Design review of a nanobody against the molybdopterin synthase sulfur carrier subunit

The starting design was a 123-residue nanobody directed at the molybdopterin synthase sulfur carrier subunit from Bacteroidota. All structures and outcomes described here were computed, and none was measured.

Target sequence: MPTLIIPTPLRKFTDSQGTFSAPADTVKSLLASLAEAHPGLKPHLFEDSGALRSFIRVYVGDEDIHALQGEDTPLDGRDDVSIIPAIAGGVGRSIL

Starting nanobody sequence: QVQLQESGGGLVQAGGSLRLSCAASGRTFSDYAMGWFRQAPGKEREFVTAISDSGDSTNYADSVKGRFTISRDNAKNTAYLQMNSLKPEDTAVYYCAGEVWGYTSDEKYWDYWGQGTQVTVSS

Predicted complex (target, then binder):
């Protein structure tokens, strides 16, 4: 099963688990399985339309899925998928 | 899932003080960093201040440092903005907001928003 690495700020919504694994053929189906298993993640990852929020980047290994097939990017059981917030505004990340 | 409601706005003379409150309902308040944004007429909404989920860390816009203080009471599910030494340029609608990501200055990272409360500072 592919493995999704959960961003540290969101682990309060996944019972402190740092990873999520589920049967999934694509990035889209893995993200859908995550949201079903942990519904508290939905408003932090997705717009009301179901699209990922504009600052969210998804990687398969070290490749941004924009350089692949987007959410249709195929996954196999060895793939690590990362959700990473992009830094906007440039001057510094606040640590709260 | 989280509803935020601001209160405490009003009209105050320059040099005066106000305390805004933000009451949260729904999911656990202690999961969220809380913050305040403001929007003056004809201007874009701007970051004012934020406080971490535990209350241990704060951040302030340069224009309000030393005058405004954010705090929170997790037992009451409420965040507060103490505004001192108010100036006419502080006149705005003040919005309470909540987020989990820790990026305080860009409003697109903030997940939940109140309806706003008007603060008017007369000269």
């Amino acid at each position: 099963m592919p493995t999704l690495i959960i961003p540290t700020p969101l682990r309060k919504f996944t019972d402190s688990q740092g990873t999520f694994s589920a049967p999934a053929d694509t990035v889209k189906s893995l993200l859908a399985s995550l949201a079903e298993a942990h519904p508290g993640l939905k408003p932090h990852l997705f717009e009301d339309s179901g699209a990922l929020r504009s600052f969210i980047r998804v990687y398969v290994g070290d490749e941004d899925i924009h350089a692949l097939q987007g959410e249709d990017t195929p996954l196999d059981g060895r793939d690590d998928v990362s959700i990473i917030p992009a830094i906007a505004g440039g001057v510094g990340r606040s640590i709260l | 899932q989280v509803q935020l409601q601001e209160s405490g706005g009003g009209l105050v003379q320059a040099g005066g003080s106000l305390r805004l409150s933000c009451a949260a309902s729904g999911r656990t308040f202690s999961d969220y960093a809380m913050g305040w944004f403001r929007q003056a007429p004809g201007k874009e909404r701007e970051f004012v201040t934020a406080i971490s989920d535990s209350g241990d860390s704060t951040n302030y816009a340069d224009s309000v440092k030393g005058r405004f203080t954010i705090s929170r009471d997790n037992a009451k599910n409420t965040a507060y903005l103490q505004m001192n030494s108010l100036k006419p340029e502080d006149t705005a609608v003040y919005y309470c907001a909540g987020e989990v990501w820790g990026y305080t200055s860009d409003e697109k990272y903030w997940d939940y928003w109140g309806q706003g409360t008007q603060v008017t500072v007369s000269s």

Residues are numbered sequentially along each chain, not by an antibody scheme.

The binder sat mainly on its CDR3. Its W101 lay among target P7, L10, H44, L45, F55, I56 and P85, a largely hydrophobic pocket, and hydrogen-bonded to the H44 backbone. Binder D31 and D53 met target K12, while Y32, V100, D111 and Y112 gathered around target H44. Binder K108 and Y109 rested on target F55, and several residues touched the target's C-terminal tail at R93 and L96.

Round 1. Changing S to V at position 57 and W to L at position 101 appeared detrimental to predicted binding. The variant could not be placed reliably on the target. Binder S57 had touched only target L96, whereas W101 had filled the pocket. Leucine is smaller and lacks the indole NH, making it the likelier cause, though the pair was not separated.

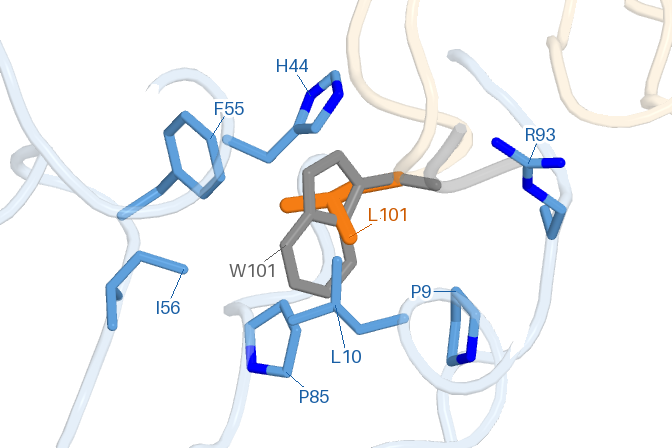
W to L at binder position 101 near target L10, H44, F55 and P85, with the old side chain gray, the new one orange and target residues blue. Throughout, dashed lines are the polar contacts of just the one model drawn; the text goes by what most predictions agree on, which may be fewer bonds.

Round 2. Taken alone, Y to V at position 103 gave a variant predicted to bind about as tightly as the current lead, still the starting design. The tyrosine had rested against target R93, and the valine touched I87 instead. One peripheral contact seemingly replaced another, and the mutation was not kept.

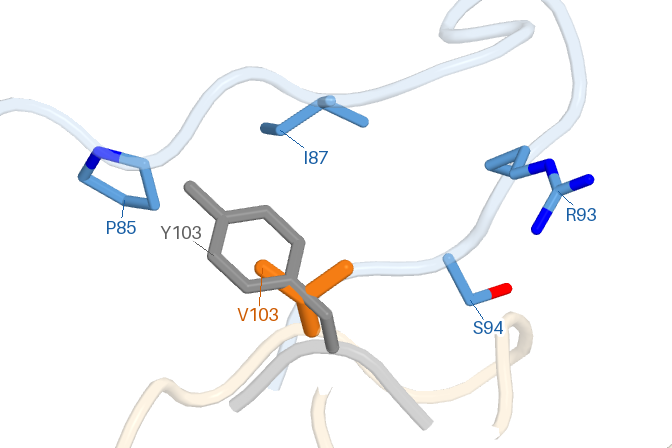
Y to V at binder position 103, with target I87 and R93.

Round 3. Following Y to L at position 32, S to Y at 57, E to P at 107 and W to Y at 110, predicted binding was essentially unaltered. Positions 32 and 57 lost their contacts with target H44 and L96. Position 107 stayed clear of the target, 110 still grazed R53, and binder Y109 picked up target P85. The lost contacts were either minor or offset, and the lead stood.

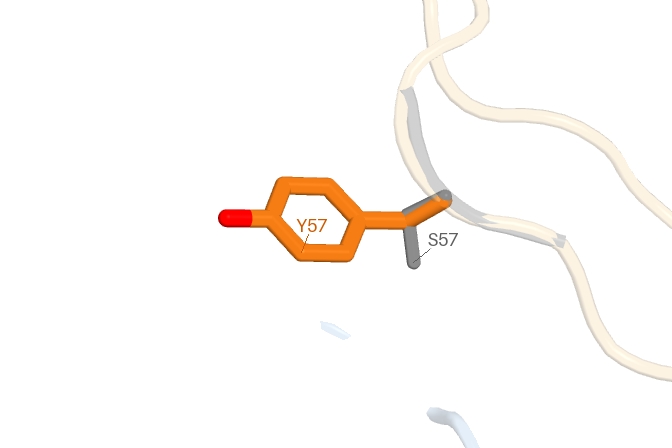
S to Y at binder position 57, with the old binder laid onto the new pose and no target residue close enough to draw.

Round 4. With D to T at position 31, V to I at 100, D to E at 106 and Y to V at 109, binding was expected to be weaker than the lead's. No dependable pose emerged. Binder D31 had engaged target K12 and F13, V100 had fitted against F13 and H44, and Y109 had hydrogen-bonded to the backbone of A86 and A88. D106 had only brushed A88. With several contacts disturbed at once, no single mutation could be blamed.

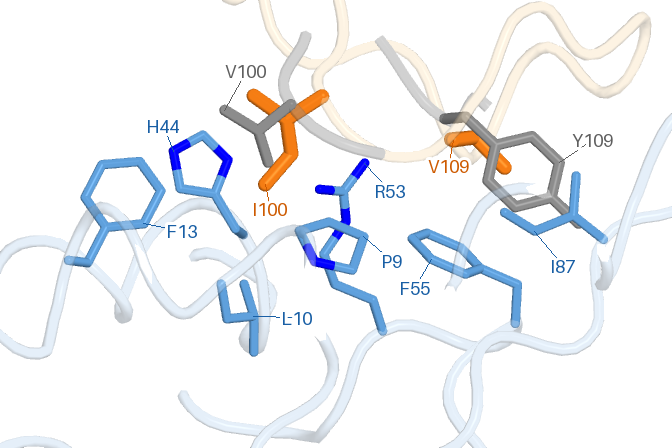
Y to V at binder position 109 and V to I at 100, with target F13, H44, F55 and I87.

Round 5. Changing D to Y at position 31 appeared harmful to modelled binding, and left the pose uncertain. The aspartate had packed against target K12 and F13, with a backbone hydrogen bond to K12. Tyrosine can offer the same backbone, so the side chain evidently mattered, perhaps because a short acid suited the space beside the lysine.

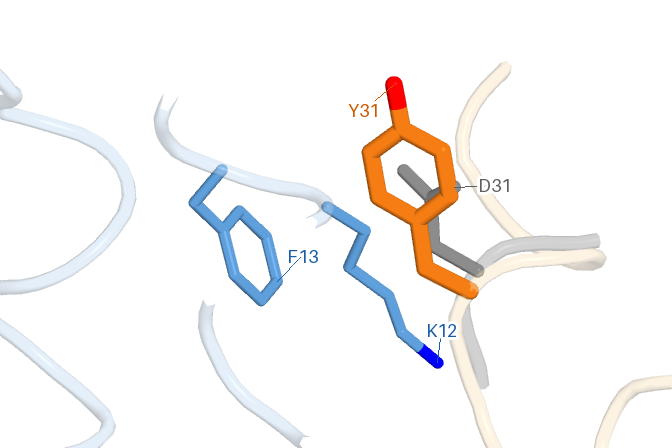
D to Y at binder position 31, with target K12 and F13.

Round 6. The variant with D to T at position 31, S to Y at 57, T to S at 104 and D to R at 106 was predicted to bind less tightly than the lead. It had no trustworthy pose. Binder S57 and T104 had both touched target L96, and the arginine reversed a charge near A88. Round 5 made the loss of D31 a plausible contributor.

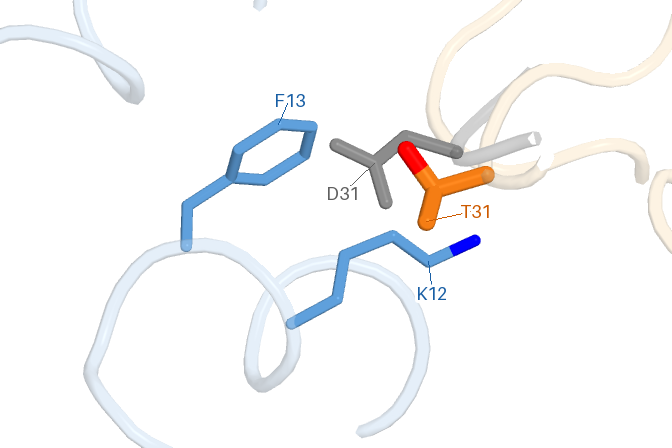
D to T at binder position 31 beside target K12 and F13, with the variant laid onto the earlier pose.

Round 7. Following Y to V at position 103, Y to A at 109, D to Y at 111 and Y to L at 112, predicted binding was enhanced, and this variant became the lead. The pose shifted. Binder Y111 gave up the aspartate's salt bridge to target R53 but kept a hydrogen bond to H44 and packed against H44, R53 and F55. A109 touched target F55 and I87 without the tyrosine's hydrogen bonds. V103 and L112 made no lasting contact, and binder K108 lost its backbone bond to R53. A smaller residue at 109 may have let the ring at 111 settle against the target.

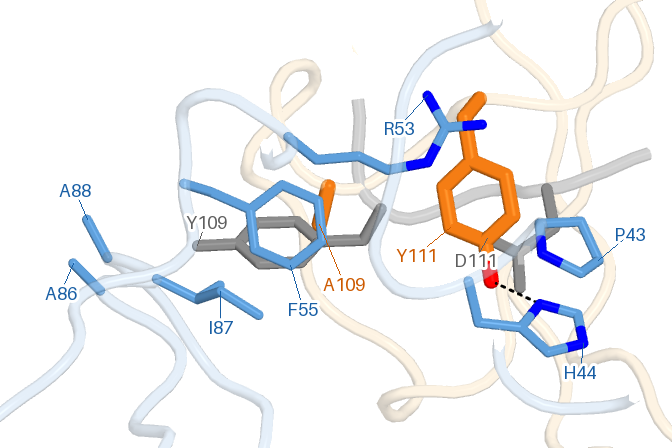
D to Y at binder position 111 and Y to A at 109, with target H44, R53, F55 and I87.

Round 8. With S to R at position 57 and E to P at 107, binding was expected to be stronger than the lead's, and both were carried forward. The serine had only skimmed target S94, and neither new residue held a steady contact, so the contacts did not explain the gain. Proline may have stiffened CDR3, although it had also been part of the neutral round 3.

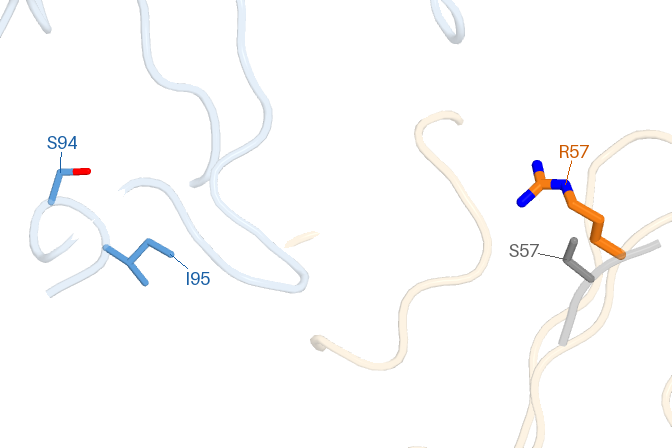
S to R at binder position 57, with target S94 and I95.

Round 9. Changing Y to R at position 32, D to N at 53, D to V at 106 and Y to V at 111 appeared strongly detrimental to predicted binding. No pose could be assigned with confidence. The mutations removed the charge paired with target K12, took two rings away from H44 and altered a contact with I87. Any of these could have contributed.

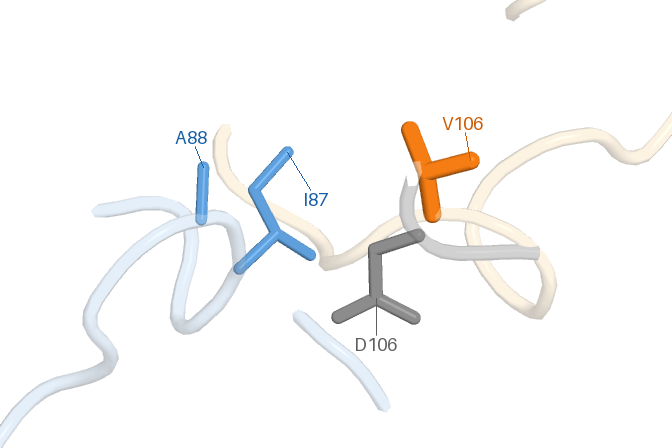
D to V at binder position 106 near target I87 and A88, with the variant laid onto the earlier pose.

Round 10. The variant with D to G at position 31, D to W at 53, K to R at 108 and A to P at 109 was predicted to bind less tightly than the lead. Binder R108 gained hydrogen bonds to target R53 and the A86 backbone, and P109 packed on F55 and I87. However, G31 lost target F13 and W53 lost the K12 salt bridge. Binder Y111 moved toward target P43, giving up R53, F55 and its bond to H44. These losses apparently outweighed the new contacts.

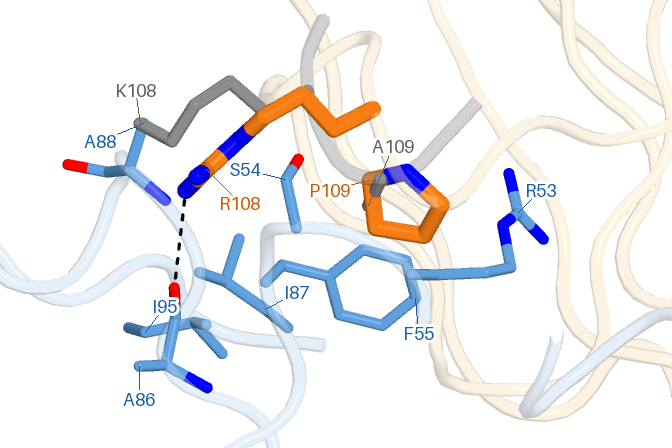
K to R at binder position 108 and A to P at 109, with target R53, F55, A86 and I87.

Round 11. Following L to Y at position 112, a return to the starting residue, predicted binding was reduced. The leucine had made no steady contact, and the tyrosine only grazed target H44, yet the pose shifted. Binder E99 gained bonds to target H44 and R53, and D31 traded packing on F13 for K12. Binder Y111 lost its hydrogen bond to H44, and D106 left target I87. Position 112 thus seemed to act indirectly, through how the loop sat.

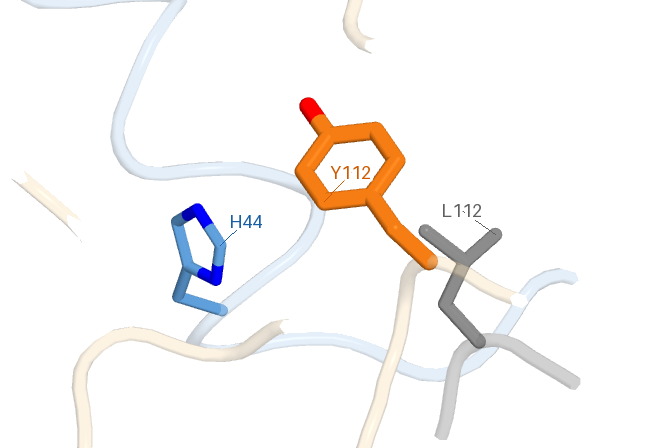
L to Y at binder position 112, with target H44.

Round 12. With D to Y at position 53, W to I at 101, T to I at 104 and Y to F at 111, binding was expected to be far weaker than the lead's. The pose was unresolved. Gone were the acid facing target K12, the indole in the pocket and the hydroxyl available to H44, while a contact with I87 was also altered. As in round 1, a smaller aliphatic residue at 101 accompanied a loss, again without being isolated.

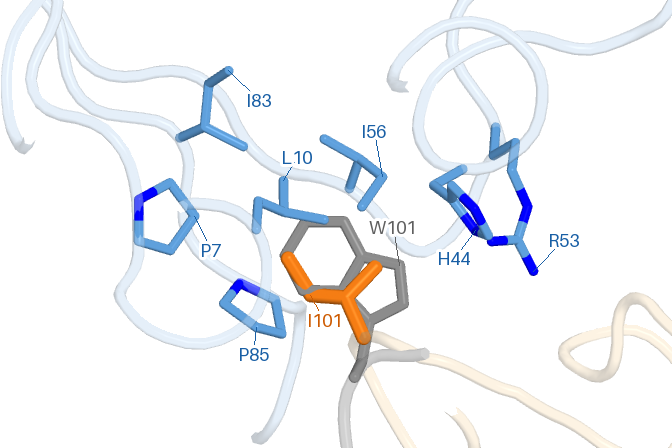
W to I at binder position 101, with target P7, L10, I56 and P85.

Round 13. Changing E to Q at position 99 appeared beneficial to predicted binding, and gave a new lead. Neither residue contacted the target steadily, but binder W101 added target P9 to its pocket contacts. Removing a charge near the base of CDR3 may have helped the tryptophan seat itself, though the contacts offered no direct explanation.

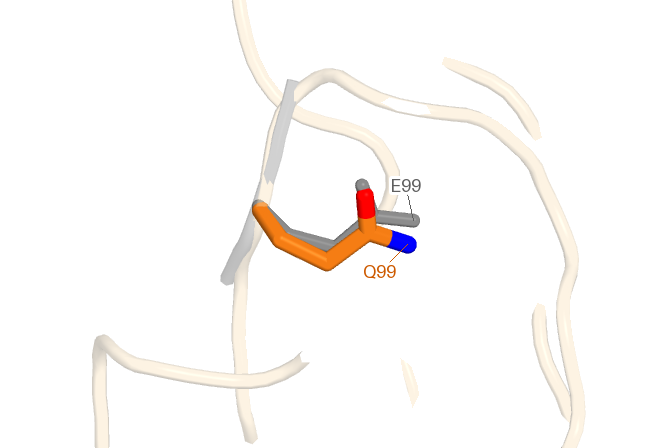
E to Q at binder position 99, with no target residue close enough to draw.

Round 14. Restoring the starting residues, A to Y at position 109 and Y to D at 111, gave a variant predicted to bind far less tightly than the lead. The pose shifted. Binder D111 regained the salt bridge to target R53 and still bonded to H44, but the ring's packing was gone. Y109 covered target F55 and I87, and V103 formed a backbone bond with target I95, while binder T104 lost its bond to A88. This supported the 109 and 111 pair as important to round 7, without dividing the credit.

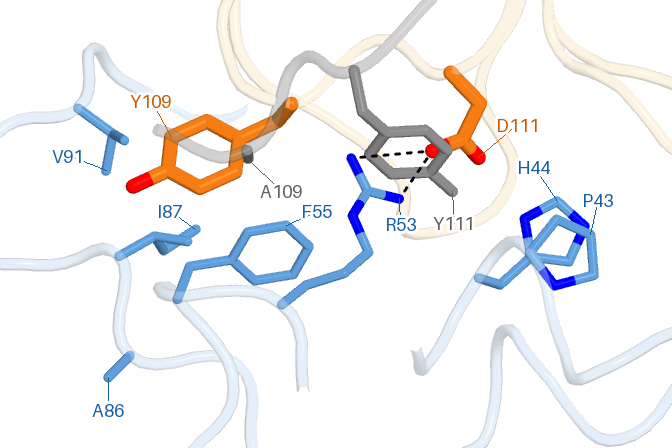
Y to D at binder position 111 and A to Y at 109, with target H44, R53, F55 and I87.

Round 15. Following D to P at position 31, Y to W at 32, D to L at 106 and Y to L at 111, predicted binding was sharply reduced. No convincing pose was found. Proline constrained a backbone that had bonded to target K12, and tryptophan added bulk beside H44. The leucines could not supply side-chain hydrogen bonds to A88 or H44. The individual costs remained unknown.

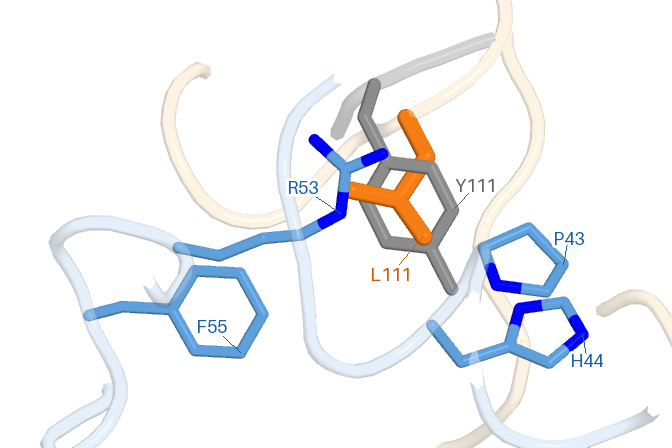
Y to L at binder position 111 near target H44, R53 and F55, with the variant laid onto the earlier pose.

Round 16. With D to E at both positions 31 and 106, binding was expected to be weaker than the lead's. Binder E31 kept the contacts with target K12 and F13. E106 packed on I87 but lost the hydrogen bond to the A88 backbone, as did binder T104. Both charges were preserved, so side-chain length probably mattered, most visibly at 106.

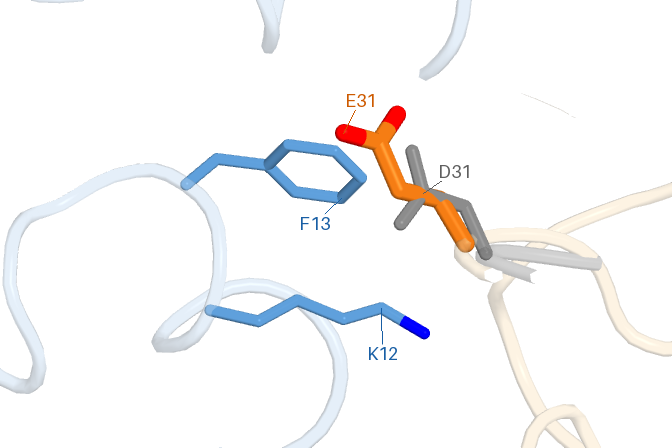
D to E at binder position 31, with target K12 and F13.

The best design overall came from round 13. It carried R57, Q99, V103, P107, A109, Y111 and L112, and was predicted to bind far better than the start, although its modelled interface was only moderately confident.

Final nanobody sequence: QVQLQESGGGLVQAGGSLRLSCAASGRTFSDYAMGWFRQAPGKEREFVTAISDSGDRTNYADSVKGRFTISRDNAKNTAYLQMNSLKPEDTAVYYCAGQVWGVTSDPKAWYLWGQGTQVTVSS

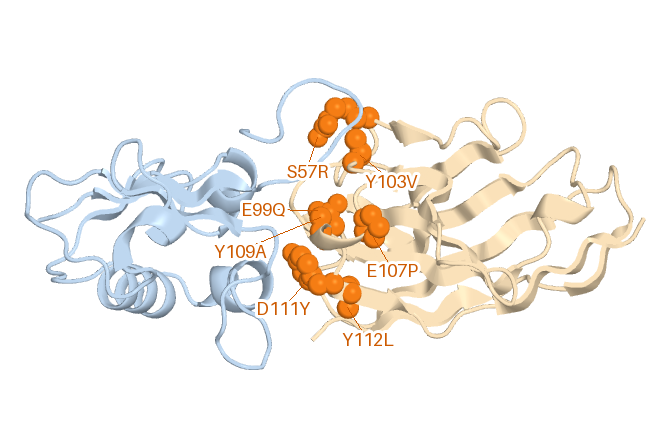
The whole final complex, with the target pale blue, the binder pale orange and side chains that differ from the start as orange spheres.

The predictions favored a binder with tryptophan at 101, filling the hydrophobic pocket around target P7, P9, L10, L45, F55, I56 and P85, and valine at 100 against F13 and H44. They favored tyrosine at 111 across target H44, R53 and F55, paired with a small alanine at 109. Aspartates at binder 31 and 53 suited target K12, while T104 and D106, both short and polar, held the A88 backbone. Away from direct contact, glutamine was preferred to glutamate at 99 and leucine to tyrosine at 112, and R57 with P107 helped as a pair. The changes to avoid were shrinking W101, replacing Y111 or D53, and substituting or even lengthening D31 and D106, though of these only D31 was ever changed alone.